# Sizing up minibinder variants against a HIT domain-containing protein

The starting design is a 66-residue minibinder with three helices and a short tail. Its target is a HIT domain-containing protein, and the prediction cannot say with confidence how the two fit together. All structures and binding effects here are computed, not measured in a laboratory.

Target sequence: MTATDCLFCKIAAGEIPATVVAQDDQFLAFRDINPQAPTHVLVIPREHVTSLNEAETADALGALLLFAKKIAGNEALAERGYRVVINTNADAGQTVFHLHAHILGGRVMRWPPG

Starting binder: SEARLEREIDAFVARVRREQGPGAGQETIAEIRSKFEELRTTPMSAAEKAKLAKIIRALMQLLLIR

This is the structural model for those sequences.
């Protein structure tokens, strides 16, 4: 019901292989295997948080976004621009219920977003 | 069962193509189908089949991360 059944918890534990881009004691970043942009990286907290609705501290959310910013810089996207997306629940199309941010870049991003 | 898993794969592939376009995820979809063919045609234990089925389902989840 929790970490043992979660795809992203298994990736964070090394039980499922992923192409890791960066990590620290709080976060793991890995490449999406079905990229929607030339750069498509997923950033997850190692701690299982089901969605943005369950996130409880500004410090954790701030750290998540700063980690995403660092990765976007390392992917040479700071000047061209990038999009950070957090999908929450069914209408946003969330499919894995472990909080994650998409980093999308390397092309012109379209509007509307959905 | 193998029949159930095949239907899951077919529905999944149809969903990916419908939502993301006909070329989306082709390399991973080919991997999924190859592993399913292995599951169907290679002599292996029930435990080995279950493990391979879990890998196939994990690959499907990885293609639809949103």
């Amino acid at each position: 019901m929790t970490a043992t059944d979660c795809l992203f918890c298994k990736i964070a534990a090394g039980e499922i292989p992923a192409t890791v881009v960066a990590q620290d004691d709080q976060f793991l970043a890995f490449r999406d295997i079905n990229p929607q942009a030339p750069t498509h990286v997923l950033v997850i907290p190692r701690e299982h948080v089901t969605s943005l609705n369950e996130a409880e501290t500004a410090d954790a959310l701030g750290a998540l976004l700063l980690f995403a910013k660092k990765i976007a810089g390392n992917e040479a996207l700071a000047e061209r621009g990038y999009r950070v997306v957090i999908n929450t629940n069914a209408d946003a199309g969330q499919t894995v219920f472990h909080l994650h941010a998409h980093i999308l870049g390397g092309r012109v991003m379209r509007w509307p977003p959905g | 069962s193998e029949a159930r898993l095949e239907r899951e794969i077919d529905a999944f592939v149809a969903r990916v193509r419908r939502e993301q376009g006909p070329g989306a995820g082709q390399e991973t979809i080919a991997e999924i189908r190859s592993k399913f063919e292995e599951l169907r045609t290679t002599p292996m234990s029930a435990a080995e089949k279950a493990k391979l089925a879990k890998i196939i389902r994990a690959l499907m989840q990885l293609l639809l991360i949103r």

Each design changes the binder and is compared with the best design so far, from which it is made.

## L to F at position 64

With L to F at position 64, predicted affinity rises sharply. The binder now has a well-defined placement, with F64, on its third helix, making a backbone hydrogen bond to target T95. That bond needs no aromatic ring, so the benefit may be indirect, perhaps from steadying the helix end. F64 is carried forward.

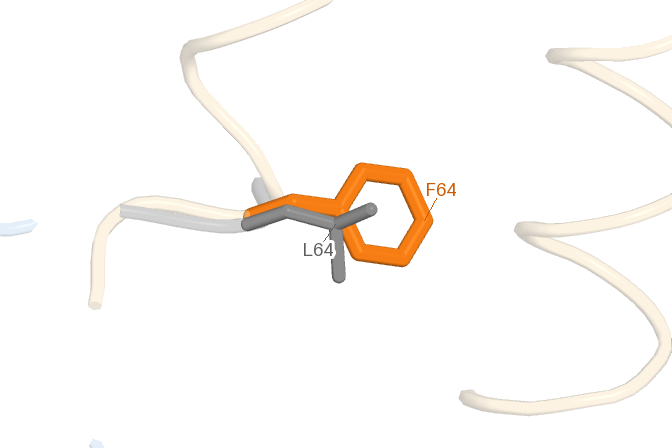
L to F at position 64, with the old side chain gray and the new one orange; target residues, blue in close-ups, are too distant to appear. Dashes in these pictures mark polar contacts in a single prediction; the text goes by what most predictions agree on, which may be fewer bonds.

## F to Y at position 64, R to Y at position 66

Changing F to Y at position 64 and R to Y at position 66 signals a large loss of predicted affinity. Previously, both residues hydrogen-bonded through their backbones to target T95, and R66, at the tail's tip, also bonded to target H100. Now the binder cannot be placed reliably, and neither tyrosine can be blamed alone. Both are dropped.

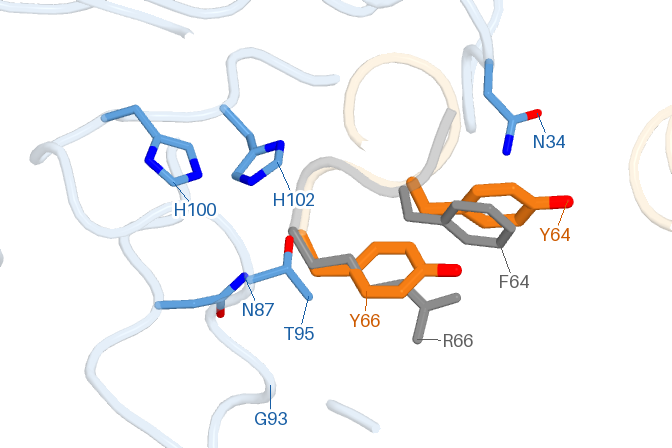
F to Y at position 64 and R to Y at position 66, with target N34, G93, T95 and H100.

## T to Y at position 28, L to I at position 62

With T to Y at position 28 and L to I at position 62, the modelled hold is far looser. Binder T28, on the second helix, grazed target I33, while L62 rested against target L7 and I33. The variant has no dependable placement. Tyrosine's bulk or isoleucine's branching might disrupt this hydrophobic patch, and neither is kept.

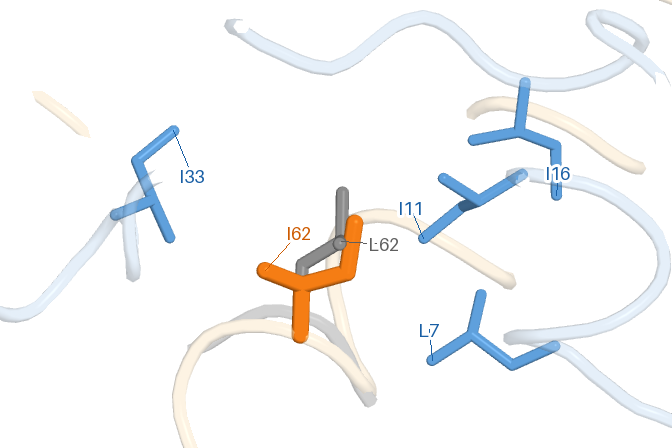
L to I at position 62, with target L7, I11, I16 and I33.

## L to F at position 63

L to F at position 63 makes the binder stickier in the prediction. This third-helix residue keeps its backbone hydrogen bond to target N34 and shifts its packing from target I33 to N34, whose flat amide may suit a ring.

Elsewhere, binder A58 moves from target L7 and K10 to I16, binder L62 gains target I11, and binder K54 loses a salt bridge to target D5. F63 is carried forward.

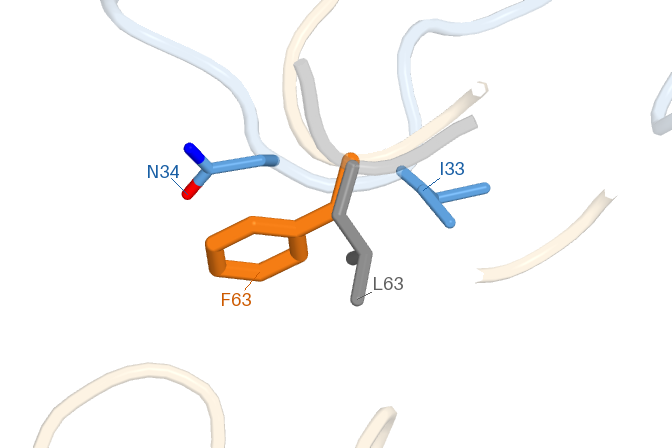
L to F at position 63, with target I33 and N34.

## I to A at position 65

The I to A variant at position 65 is predicted to bind about as tightly as the best design so far. In the tail, isoleucine nestles against target F8 and L42, whereas alanine only skims F8, D32, T95 and V96. Binder L62 gains contact with target F8, which may compensate. I65 stays.

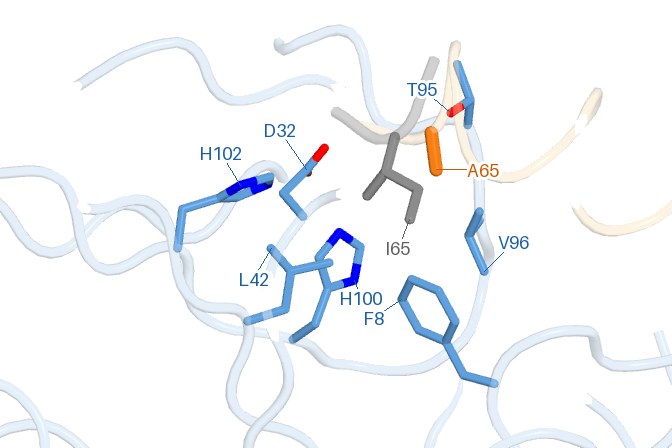
I to A at position 65, with target F8, D32, L42, T95 and V96.

## Q to W at position 61

Consider Q to W at position 61, which worsens predicted binding. On the third helix, glutamine only brushes target L7. Tryptophan packs against it, and binder Q20 gains a hydrogen bond to target N34. These added contacts do not explain the loss. Q61 stays.

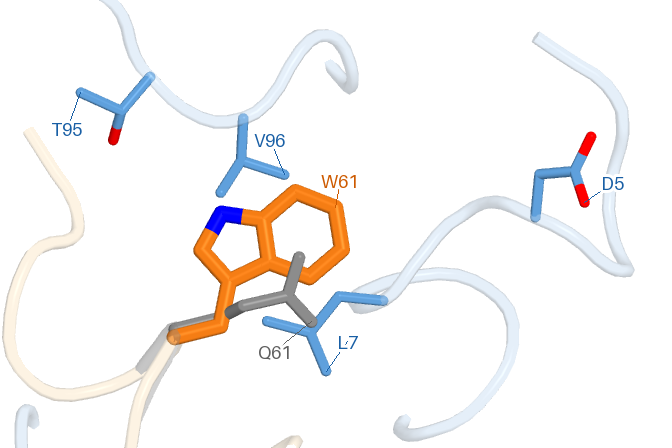
Q to W at position 61, with target D5, L7, T95 and V96.

## R to D at position 66

With R to D at position 66, computed affinity falls. Aspartate keeps the backbone hydrogen bond to target H100 but gives up arginine's bonds and packing with target T95. That loss seems to outweigh new contacts from binder Q20 to target N34 and binder Q61 to target L7. R66 stays.

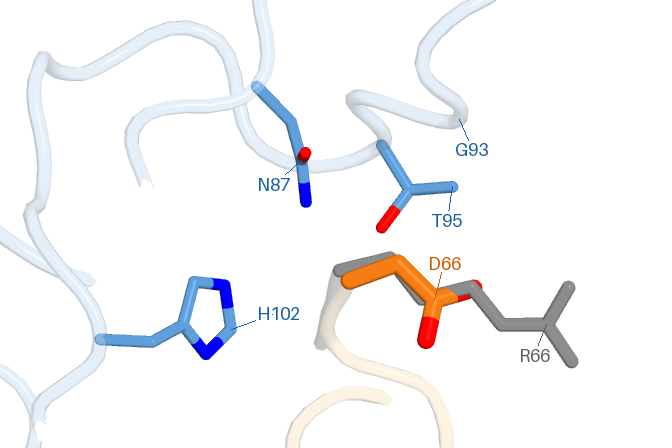
R to D at position 66, with target N87, G93, T95 and H102.

## R to L at position 66

R to L at position 66 registers as a predicted affinity loss. Leucine retains backbone hydrogen bonds to target T95 and H100, but its packing shifts from T95 to G93, and the backbone-to-backbone bond with T95 disappears. A poorer fit against that threonine may be the cause. The change is dropped.

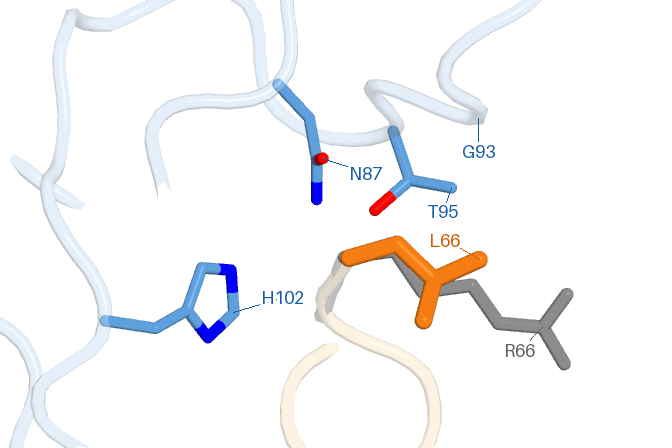
R to L at position 66, with target N87, G93, T95 and H102.

## R to Q at position 66

Judged against the best design so far, R to Q at position 66 gives a modelled hold neither firmer nor looser. Glutamine reproduces arginine's contacts with target T95 and H100, and binder Q20 gains a hydrogen bond to target N34. A positive charge appears unnecessary here, though R66 stays.

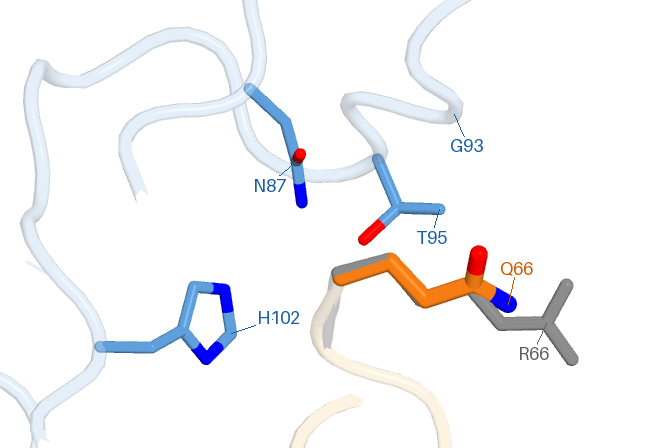
R to Q at position 66, with target N87, G93, T95 and H102.

## T to V at position 28, K to E at position 54

Together, T to V at position 28 and K to E at position 54 are predicted to make the binder stickier. Valine replaces threonine's hydroxyl with a methyl, turning a glancing contact with target I33 into packing. On the third helix, lysine only grazed target I16, while glutamate rests against it and forms a salt bridge with target K10.

Binder K51 also gains a hydrogen bond to the backbone of target E15, and binder Q61 settles against target L7. Both changes make chemical sense, but their contributions cannot be separated. Both are carried forward.

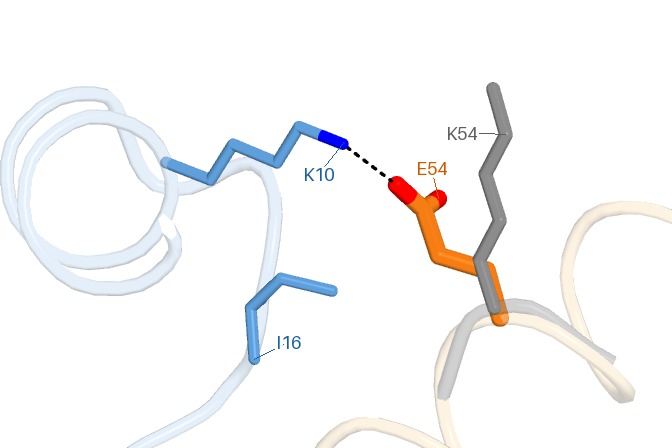
K to E at position 54, with target K10 and I16.

## Q to L at position 20

The Q to L variant at position 20 is expected to bind about as tightly as the best design so far. From the first helix, either side chain only just reaches target N34, which may be why polarity matters little. Q20 stays.

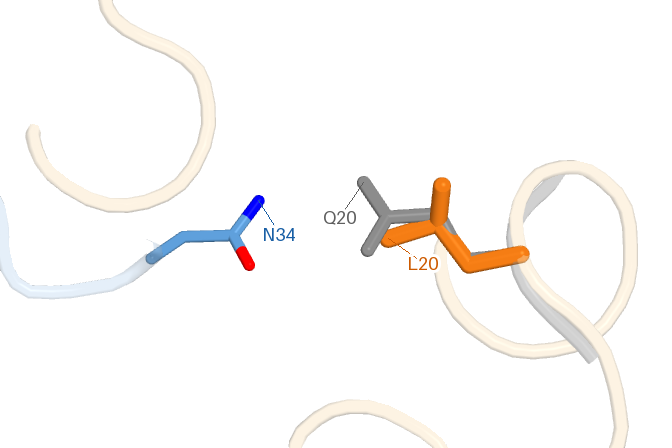
Q to L at position 20, with target N34.

## L to M at position 59

Consider L to M at position 59, which leaves predicted binding about the same. Both hydrophobic side chains touch target I33 only lightly, suggesting that this third-helix position is peripheral. L59 stays.

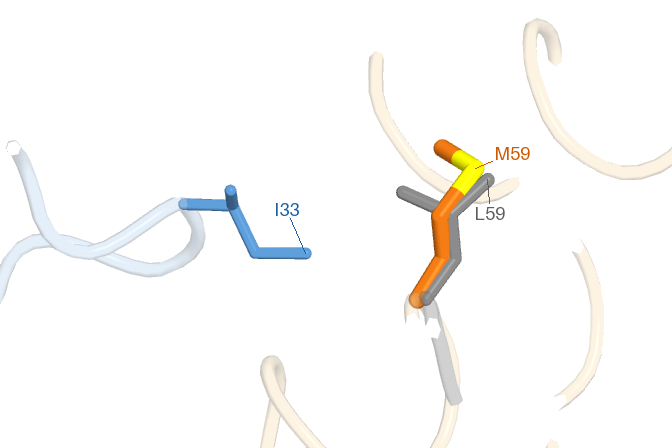
L to M at position 59, with target I33.

## R to N at position 66

With R to N at position 66, computed affinity holds steady. Asparagine preserves the backbone hydrogen bonds to target T95 and H100 and the packing against T95. It adds a hydrogen bond to the backbone of target G93, without evident benefit. R66 stays.

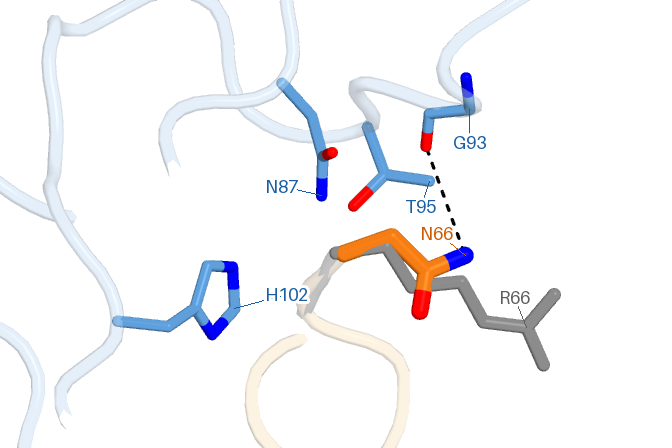
R to N at position 66, with target N87, G93, T95 and H102.

## E to Y at position 54, Q to T at position 61

Changing E to Y at position 54 and Q to T at position 61 brings a predicted affinity loss. Tyrosine lies against target K10 and I16 but cannot form the salt bridge, while threonine keeps glutamine's contact with target L7. Binder K51 loses its bond to target E15, although binder L62 gains target F8. The missing polar contacts may explain the result, but neither change is tested alone. Both are dropped.

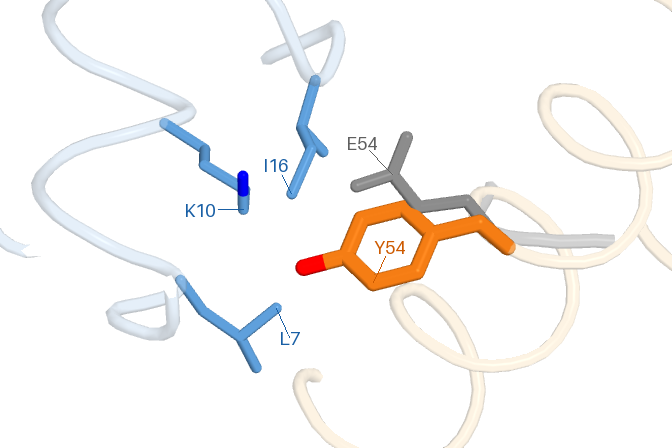
E to Y at position 54, with target L7, K10 and I16.

## V to W at position 28, R to Y at position 66

With V to W at position 28 and R to Y at position 66, the modelled hold is far looser. Tryptophan still meets target I33, tyrosine preserves the contacts with target T95 and H100, and binder F63 gains packing against target I33. The contacts do not account for the drop, and neither change is kept.

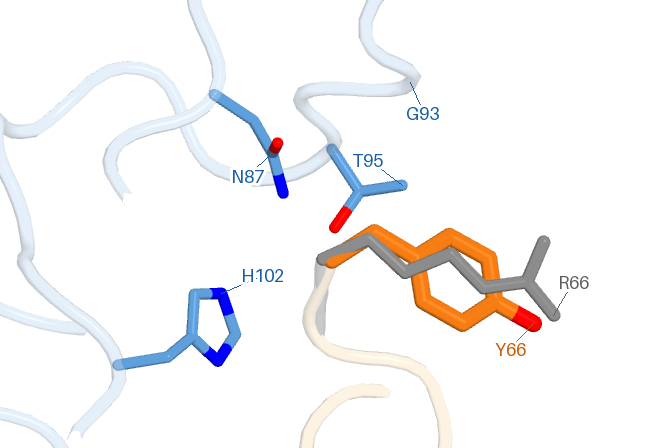
R to Y at position 66, with target N87, G93, T95 and H102.

## F to P at position 63

F to P at position 63 leaves the binder less sticky in the prediction. Proline keeps the backbone hydrogen bond to target N34 but leans on I33 instead of N34, as leucine did.

Proline can also distort a helix, which may explain shifts further away. Binder E54 leaves target I16 and sits near the like-charged D5, and binder I55 loses target P17. Binder K51 trades its hydrogen bond with target E15 for a salt bridge, and binder Q20 packs against target N34. F63 stays.

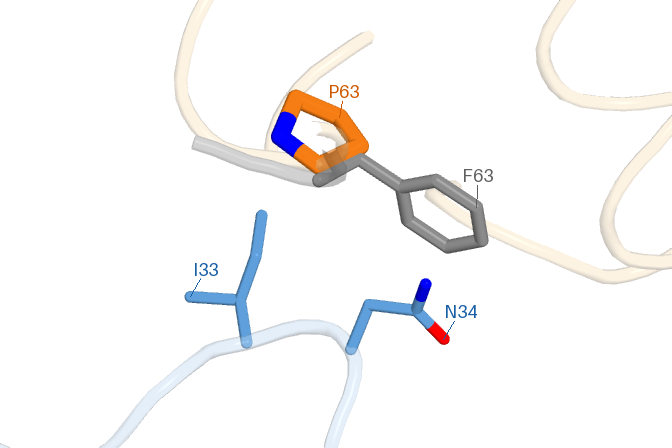
F to P at position 63, with target I33 and N34.

## The resulting design

The best design overall combines T to V at position 28, K to E at position 54, and L to F at positions 63 and 64. It is predicted to bind far better than the start, with a confidently modelled interface.

Final binder: SEARLEREIDAFVARVRREQGPGAGQEVIAEIRSKFEELRTTPMSAAEKAKLAEIIRALMQLFFIR

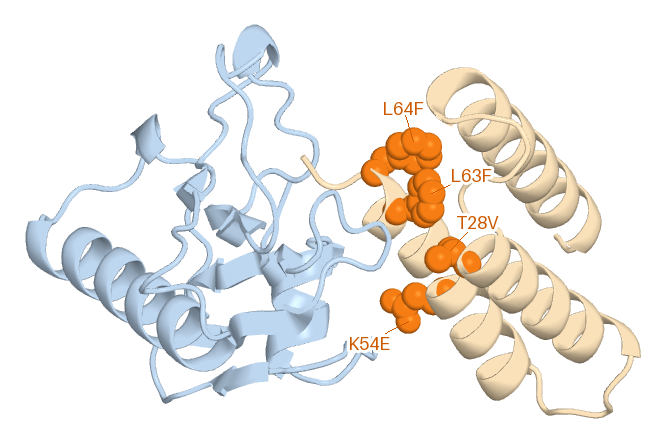
The whole final complex, with the target pale blue, the binder pale orange and side chains that differ from the start as orange spheres.

## What this target wants from a binder

The predictions favor an interface carried by the third helix and tail. Binder L62 covers hydrophobic target L7, I11 and I33, while binder I55 and A58 meet target P17 and I16. Binder I65 reaches target F8, L42 and V96, though alanine is tolerated there.

Phenylalanine is favored at binder positions 63 and 64, where the backbone bonds to target N34 and T95. So is the combination of a compact valine at 28, beside target I33, and an acidic glutamate at 54, facing target K10. Position 66 does best with a polar side chain that preserves the fit against target T95, such as arginine, glutamine or asparagine.

The predictions disfavor tryptophan at 61, proline at 63, and aspartate or leucine at 66. Large aromatics at 28 or 66 also deserve caution, although that evidence comes only from paired changes.